Interviewer: How can a small binder cover a surface that mixes exposed aromatic rings, greasy loops and a helix rich in charge? The target is a nucleotide-binding universal stress protein of the UspA family, from Desulfoluna.

Target sequence: MNNPKVLWPTDFSRRAEKALPYIATLIREKKADVHILYVIPDIARHEPWYGEYDKQHVKRLTKREEESAAKRLNQLCNKYLDGCALFTRHTAVGEPADEILKLIDKEGMDMVVMAGHEPHIPDIGEPTLEKVKRMASVPVEVIST

Starting binder, a 63-residue minibinder: SPPRPLTPAERRDAQEALRDARSSFSRLAEDVEEEGPGNISPEDREILAFYARAIAKISERLQ

Modelled complex:
């Protein structure tokens, strides 16, 4: 009997953090092997909108986002969990839904946990949640607020 | 004269870029606020300015 592998894609926003009590329950009750994915926006994908930049500039932005994610994860561990060693951390640069779907297959995830829709925020395109729900090969648990 | 209208695909791409830039800006701004605004590093100031310029540019184009 293997511990369930659970993917938690998060941007560490307040909305995303609402999934954390559920994640903690999975760890405590099912000994879940939790993988956190933080997806950094791919600046090159939107080239005309960000202006001129070079490879070193993108690298600095990526590093800073990774540092922020590490800091925020440590803060959450102090508040909710027995320790950050229970999480496997992943970062990726790209489109969030695509990176989530790729990681599910790469690591053999058993399920995904995601926060529900943000209240009253205009949908500019297909939301990450909806694409993941539609395309994932595993259950997607949506934490409503 | 005003610039040409964006195609639907260009508009979608700009809107995604704006969303991403706002999100990145907010996360870093929150970090800086927690660390104390008087302690902002030159690197963080540059990154905030980069995102602020992108947000302004994209917002203007989407009008």
């Amino acid at each position: 009997m293997n511990n369930p592998k659970v993917l938690w894609p998060t941007d560490f926003s307040r909305r995303a953090e609402k999934a954390l009590p559920y994640i903690a329950t999975l760890i405590r009750e099912k000994k879940a092997d939790v993988h956190i994915l933080y997806v950094i926006p791919d600046i090159a994908r939107h080239e005309p909108w960000y202006g001129e930049y070079d490879k070193q500039h993108v690298k600095r932005l990526t590093k800073r986002e990774e540092e922020s994610a590490a800091k925020r994860l440590n803060q959450l561990c102090n508040k909710y969990l027995d320790g950050c060693a229970l999480f496997t951390r992943h970062t990726a640069v790209g489109e969030p839904a695509d990176e989530i779907l790729k990681l599910i297959d790469k690591e053999g995830m058993d399920m995904v946990v995601m926060a529900g829709h943000e209240p009253h925020i205009p949908d500019i395109g297909e939301p990450t949640l909806e694409k993941v729900k539609r395309m994932a090969s595993v259950p997607v648990e949506v934490i409503s607020t | 004269s005003p610039p040409r209208p964006l195609t639907p695909a260009e508009r979608r791409d700009a809107q995604e870029a704006l969303r991403d830039a706002r999100s990145s800006f907010s996360r870093l701004a929150e970090d800086v606020e927690e660390e104390g605004p008087g302690n902002i590093s030159p690197e963080d100031r540059e990154i905030l300015a980069f995102y602020a310029r992108a947000i302004a540019k994209i917002s203007e184009r989407l009008q």

Designer: The binder's first helix runs from the target's Trp49 and Tyr50 to its Arg72, while the second lies against target Leu61 and Arg64. Every structure and binding verdict here is computed, not measured.

Interviewer: What does the binder mutant p.Glu16Gln/p.Ile58Ala do?

Designer: It outperforms the start in silico and becomes the current lead. Gln16, in the first helix, removes a negative charge near target Glu95. Ala58, in the second, trades packing on target Trp49 for a backbone hydrogen bond to it. Either swap could be responsible.

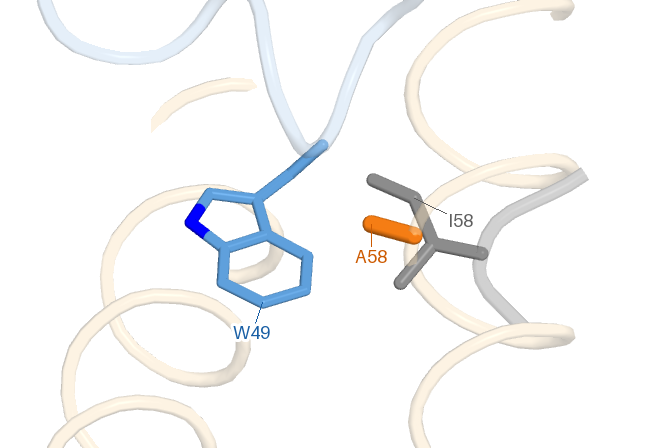
p.Ile58Ala beside target Trp49, with the old side chain gray, the new one orange and target residues blue. Only one of the repeated predictions is pictured each time, with dashes for its possible hydrogen bonds; the text goes by what most predictions agree on, which may be fewer bonds.

Interviewer: And p.Gln16His?

Designer: This is expected to be a stronger binder, so it is carried forward. Gln16 only grazes target His46, whereas His16 packs on target Ile124 and hydrogen-bonds to its backbone. A polar ring plausibly suits a loop offering both kinds of contact.

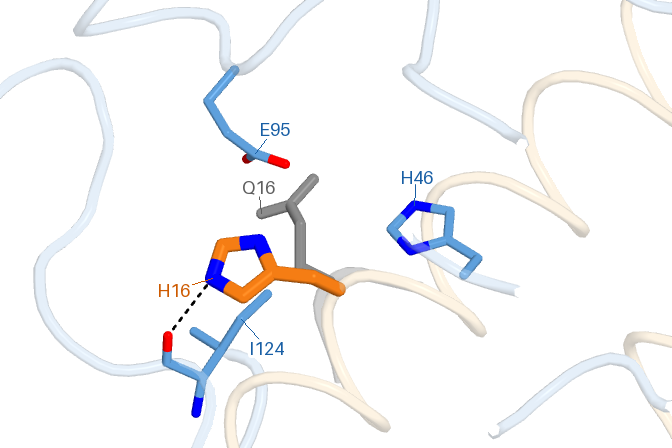
p.Gln16His with target His46, Glu95 and Ile124.

Interviewer: What about p.Arg19Phe/p.Ile47Leu?

Designer: It underperforms badly in silico. In the first helix, Arg19 rests on target Ile121 and Ile124, but Phe19 keeps only Ile124, and His16 loses its hydrogen bond. Leu47, in the second, retains isoleucine's contacts with target Leu61 and Arg64.

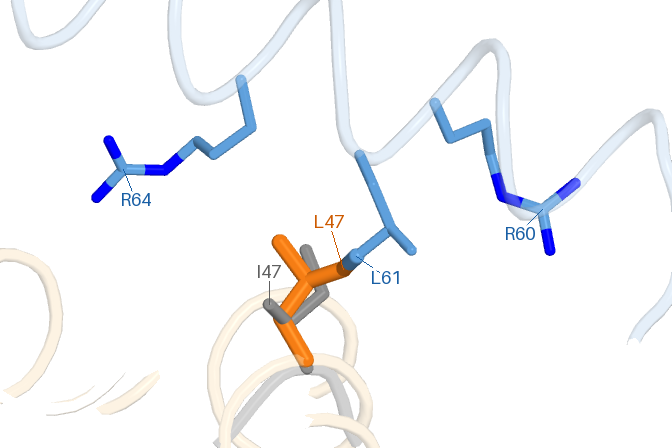
p.Ile47Leu with target Arg60, Leu61 and Arg64.

Interviewer: And p.Ile47Leu alone?

Designer: By the model, it is less likely to bind than the current lead. Its partners are unchanged, and binder Arg12 slips off target Gly125, which hardly explains the result.

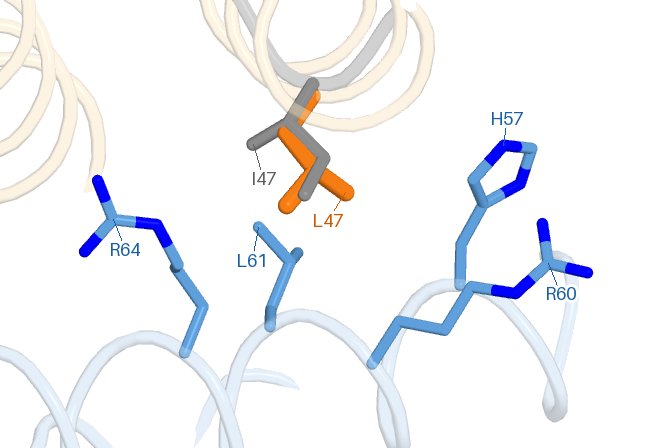
p.Ile47Leu with target His57, Arg60, Leu61 and Arg64.

Interviewer: How does p.Arg11Lys/p.Leu28Met/p.Phe50Leu fare?

Designer: A much weaker binder is expected. Lys11 loses arginine's salt bridge to target Asp123, while Met28 still lies against target Arg64. Binder Phe50 spans the target's Tyr50, Tyr53, His57 and Leu61, but leucine reaches only Tyr50. Both losses may matter.

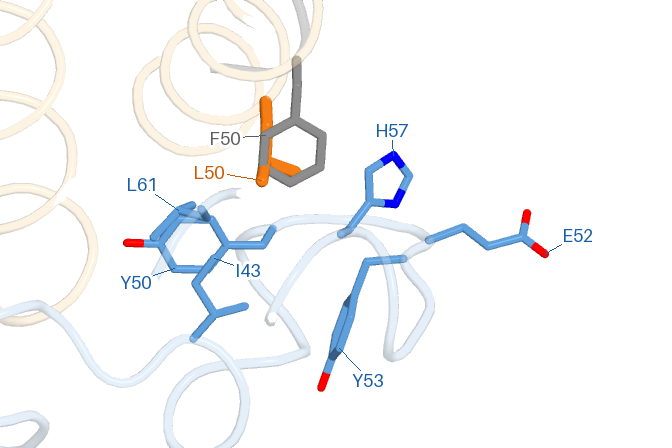
p.Phe50Leu with target Tyr50, Tyr53, His57 and Leu61.

Interviewer: What happens with p.Tyr51Leu?

Designer: It ties in silico, so the current lead stays. Either side chain packs from the second helix onto target Leu61, suggesting that this contact needs no aromatic ring.

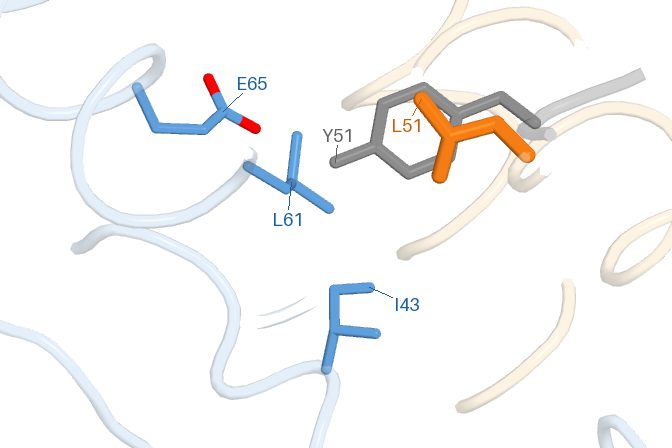
p.Tyr51Leu with target Ile43, Leu61 and Glu65.

Interviewer: And p.Glu10Gln/p.Arg19Leu/p.Arg27Ala?

Designer: The model makes this far less likely to bind. Gln10 stays on target Trp49, but Leu19 loses target Ile121. Ala27, in the first helix, gives up arginine's hydrogen bond to target Tyr38 and salt bridge to target Glu65. That network looks the largest loss, though it is not tested separately.

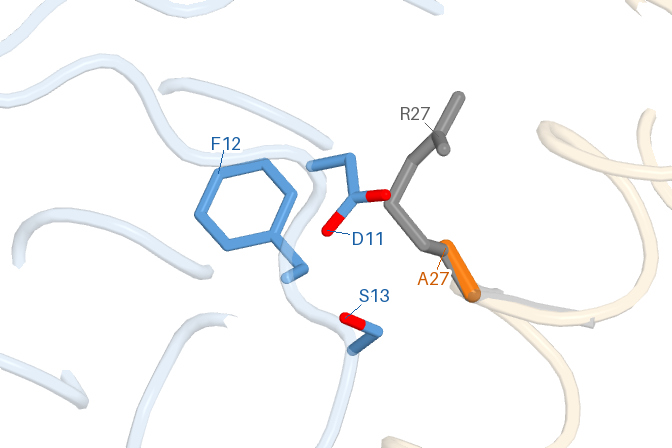
p.Arg27Ala near target Asp11, Phe12 and Ser13, with the old binder laid onto the new pose.

Interviewer: What of p.Gln15Arg/p.Glu34Leu/p.Phe50Gly?

Designer: In silico, it underperforms by a wide margin. Arg15 gains a salt bridge to target Asp123, but Leu34 loses one to target Lys71. Gly50 has no side chain to cover the target's Tyr53, His57 and Leu61, which probably adds to the cost.

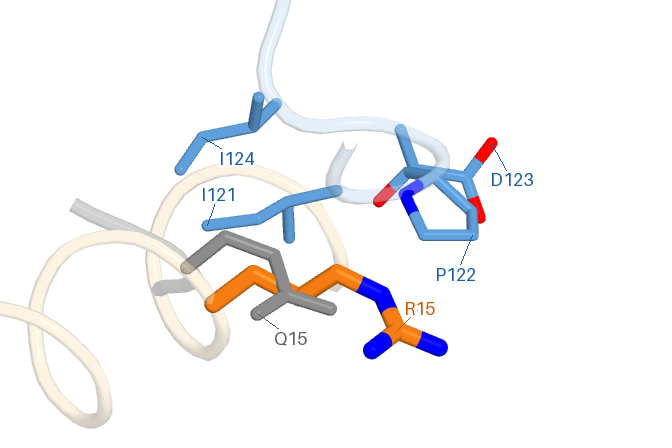
p.Gln15Arg with target Ile121, Pro122, Asp123 and Ile124.

Interviewer: Suppose p.Arg19Phe/p.Ile47Leu/p.Tyr51Leu come together?

Designer: The mutant outperforms the current lead in silico and replaces it. Phe19 now rests on target Ile121, Leu51 keeps target Leu61, and Leu47 extends across the target's His57, Arg60, Leu61 and Arg64. Without Leu51 the other two swaps fare badly, yet alone it is neutral. Perhaps removing the bulky tyrosine lets Leu47, one turn away, settle differently.

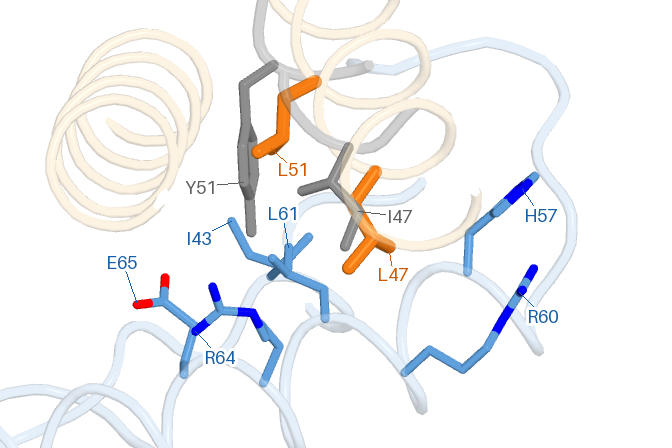
p.Ile47Leu/p.Tyr51Leu with target His57, Arg60, Leu61 and Arg64.

Interviewer: What does p.Ala17Leu bring?

Designer: Predicted binding is about unchanged, and Ala17 stays. From the first helix, both residues touch the target's His46, Trp49 and Tyr50. Leucine loses the backbone hydrogen bond to Tyr50, so its extra bulk seems tolerated without profit.

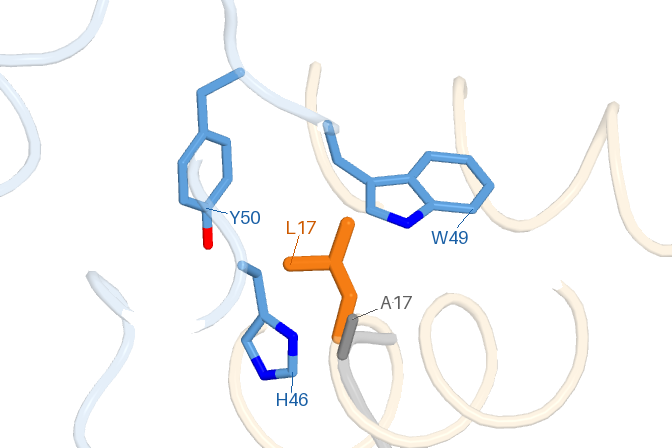
p.Ala17Leu with target His46, Trp49 and Tyr50.

Interviewer: And p.Ala14Phe/p.Gln15Asn/p.Asp44Glu?

Designer: This one is expected to be far weaker. Phe14 still meets target Trp49, Asn15 shifts from target Pro122 to Asp123 and Ile124, and Glu44 keeps the salt bridge to target Arg64. These contacts offer no clear explanation.

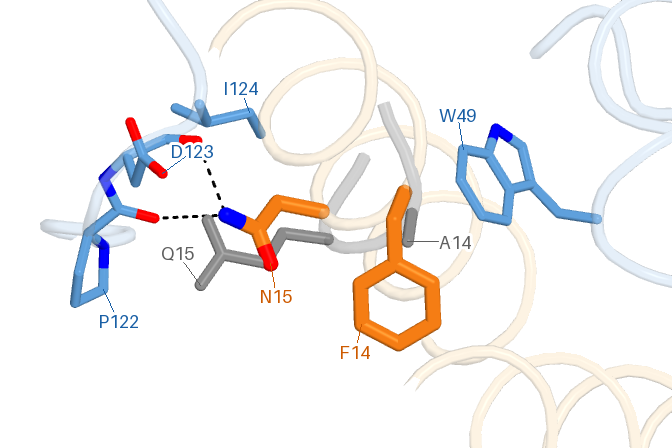
p.Ala14Phe/p.Gln15Asn with target Trp49, Pro122, Asp123 and Ile124.

Interviewer: How about p.Arg12Tyr/p.Asp20Gly?

Designer: It underperforms in silico. Tyr12 packs on target Ile124 and Gly125, which arginine only brushes. Gly20, however, loses aspartate's packing on target Pro41 and hydrogen bond to target His46. Glycine may also loosen the first helix.

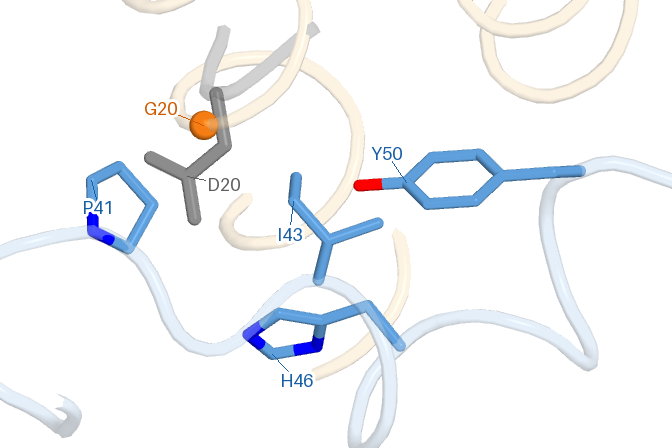
p.Asp20Gly with target Pro41, Ile43, His46 and Tyr50.

Interviewer: What does p.Ala17Gln do?

Designer: Binding becomes less likely, by the model. Gln17 keeps only Trp49 of its three target partners, and binder Leu6, Glu10 and Asp13 come off that ring. Since leucine fits, polarity seems a likelier problem than size.

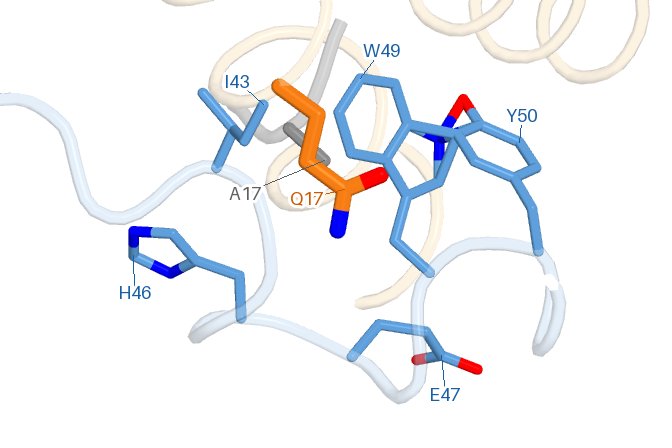
p.Ala17Gln with target His46, Trp49 and Tyr50.

Interviewer: And p.Ala17Met/p.Asp44His/p.Phe50Asp?

Designer: It is far less likely to bind, and the model cannot place it reliably, so new contacts are unknown. The swaps alter the residue facing target Trp49, remove an acid paired with target Arg64, and put charge where a ring meets target Tyr53 and His57. Any could contribute.

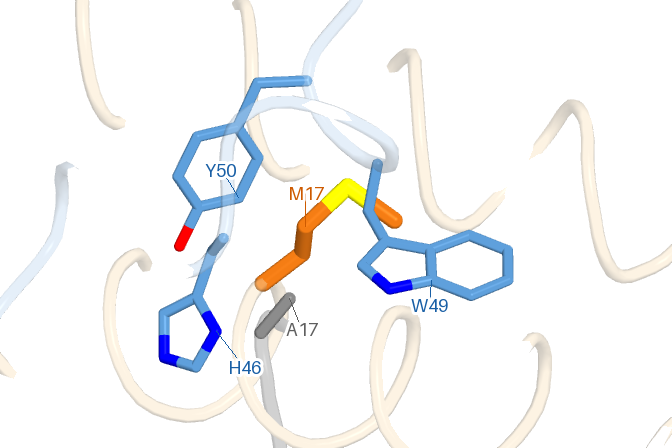
p.Ala17Met near target His46, Trp49 and Tyr50, laid onto the earlier design's pose.

Interviewer: What about p.Ala14Val?

Designer: It performs about level in silico and is not kept. Valine packs on target Trp49 as alanine does, so a slightly larger nonpolar group apparently fits.

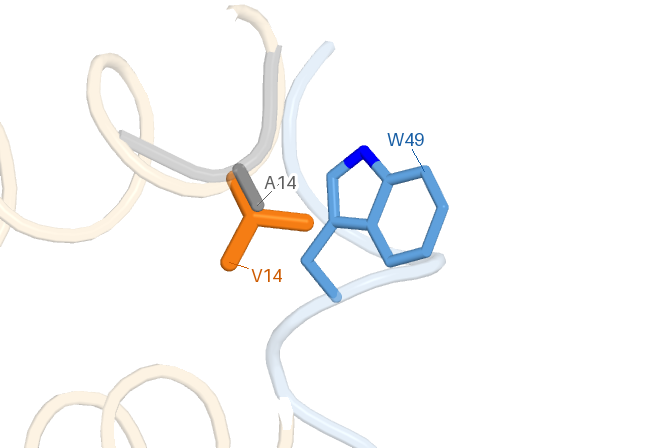
p.Ala14Val beside target Trp49.

Interviewer: How does p.Glu10Ser/p.Glu30Arg/p.Asp44Tyr turn out?

Designer: Expect a much weaker binder, with no trustworthy pose. In the current lead, Glu10 lies on target Trp49, while Glu30 and Asp44 pair with target Arg72 and Arg64. Removing both acids and adding a positive charge plausibly clashes with this basic helix.

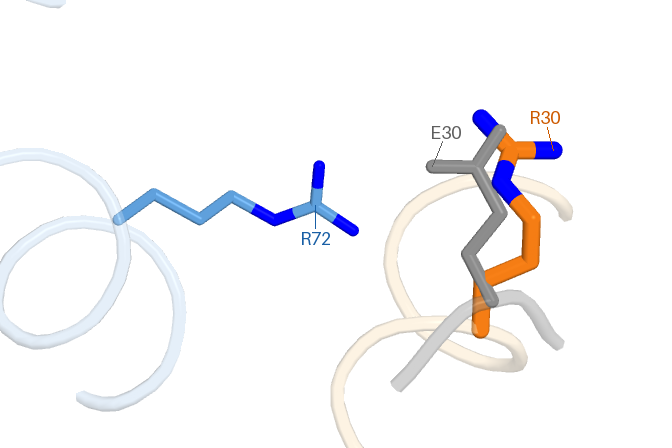
p.Glu30Arg near target Arg72, laid onto the earlier design's pose.

Interviewer: And p.Glu34Lys/p.Glu46Leu/p.Leu47Gln?

Designer: The mutant underperforms heavily in silico. Lys34 replaces a hydrogen bond to target Gln75 with a like charge near target Arg72. Leu46 loses the salt bridge to target Arg60, and Gln47 stops packing on target His57 and Arg60. The blame cannot be divided.

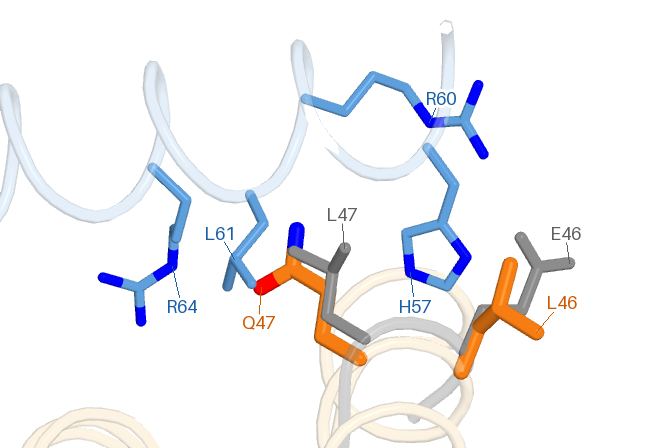
p.Glu46Leu/p.Leu47Gln with target His57, Arg60, Leu61 and Arg64.

Interviewer: What about p.Ala14Val/p.Phe19Ser/p.Ala54Leu?

Designer: It is expected to bind about as well, leaving the current lead in place. Val14 stays on target Trp49, Ser19 lets go of target Ile121, and Leu54, in the second helix, adds target Tyr53 to its contact with Tyr50. Gain and loss may cancel, or both may be minor.

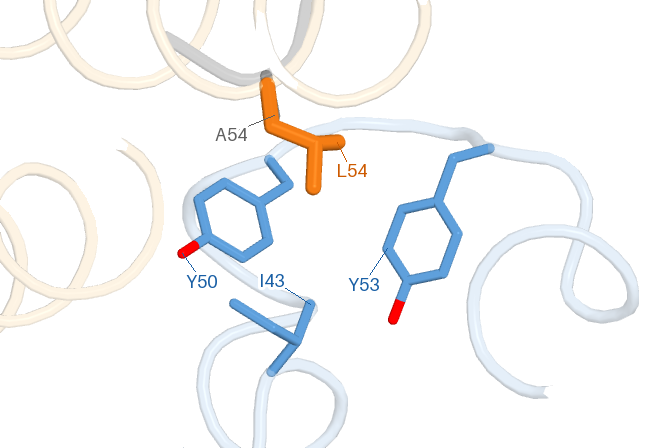
p.Ala54Leu with target Ile43, Tyr50 and Tyr53.

Interviewer: Which design comes out best?

Designer: The one carrying p.Glu16His/p.Arg19Phe/p.Ile47Leu/p.Tyr51Leu/p.Ile58Ala. It far outperforms the start in silico, with a confidently predicted interface.

Final binder: SPPRPLTPAERRDAQHALFDARSSFSRLAEDVEEEGPGNISPEDRELLAFLARAIAKASERLQ

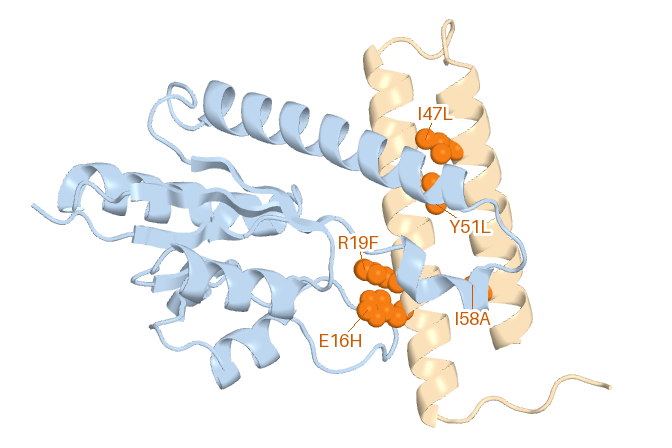
The final complex, target pale blue and binder pale orange, with side chains that differ from the start as orange spheres.

Interviewer: So what does this target want?

Designer: The predictions favor nonpolar residues against the target's Trp49 and Tyr50: alanine or valine at binder position 14, and alanine or leucine, rather than glutamine, at 17. They favor binder His16 beside target Ile124, and Leu47 on target Leu61 when accompanied by Leu51 and Phe19.

Evidence from combined swaps also supports keeping the binder's Phe50 on target Tyr53 and His57, Asp20 at target His46, and Arg27 at target Tyr38 and Glu65. Binder acids at 30, 34, 44 and 46 complement the target's basic helix. Avoid reversing those charges, stripping these side chains to glycine or alanine, or assuming that a swap behaves the same in every background.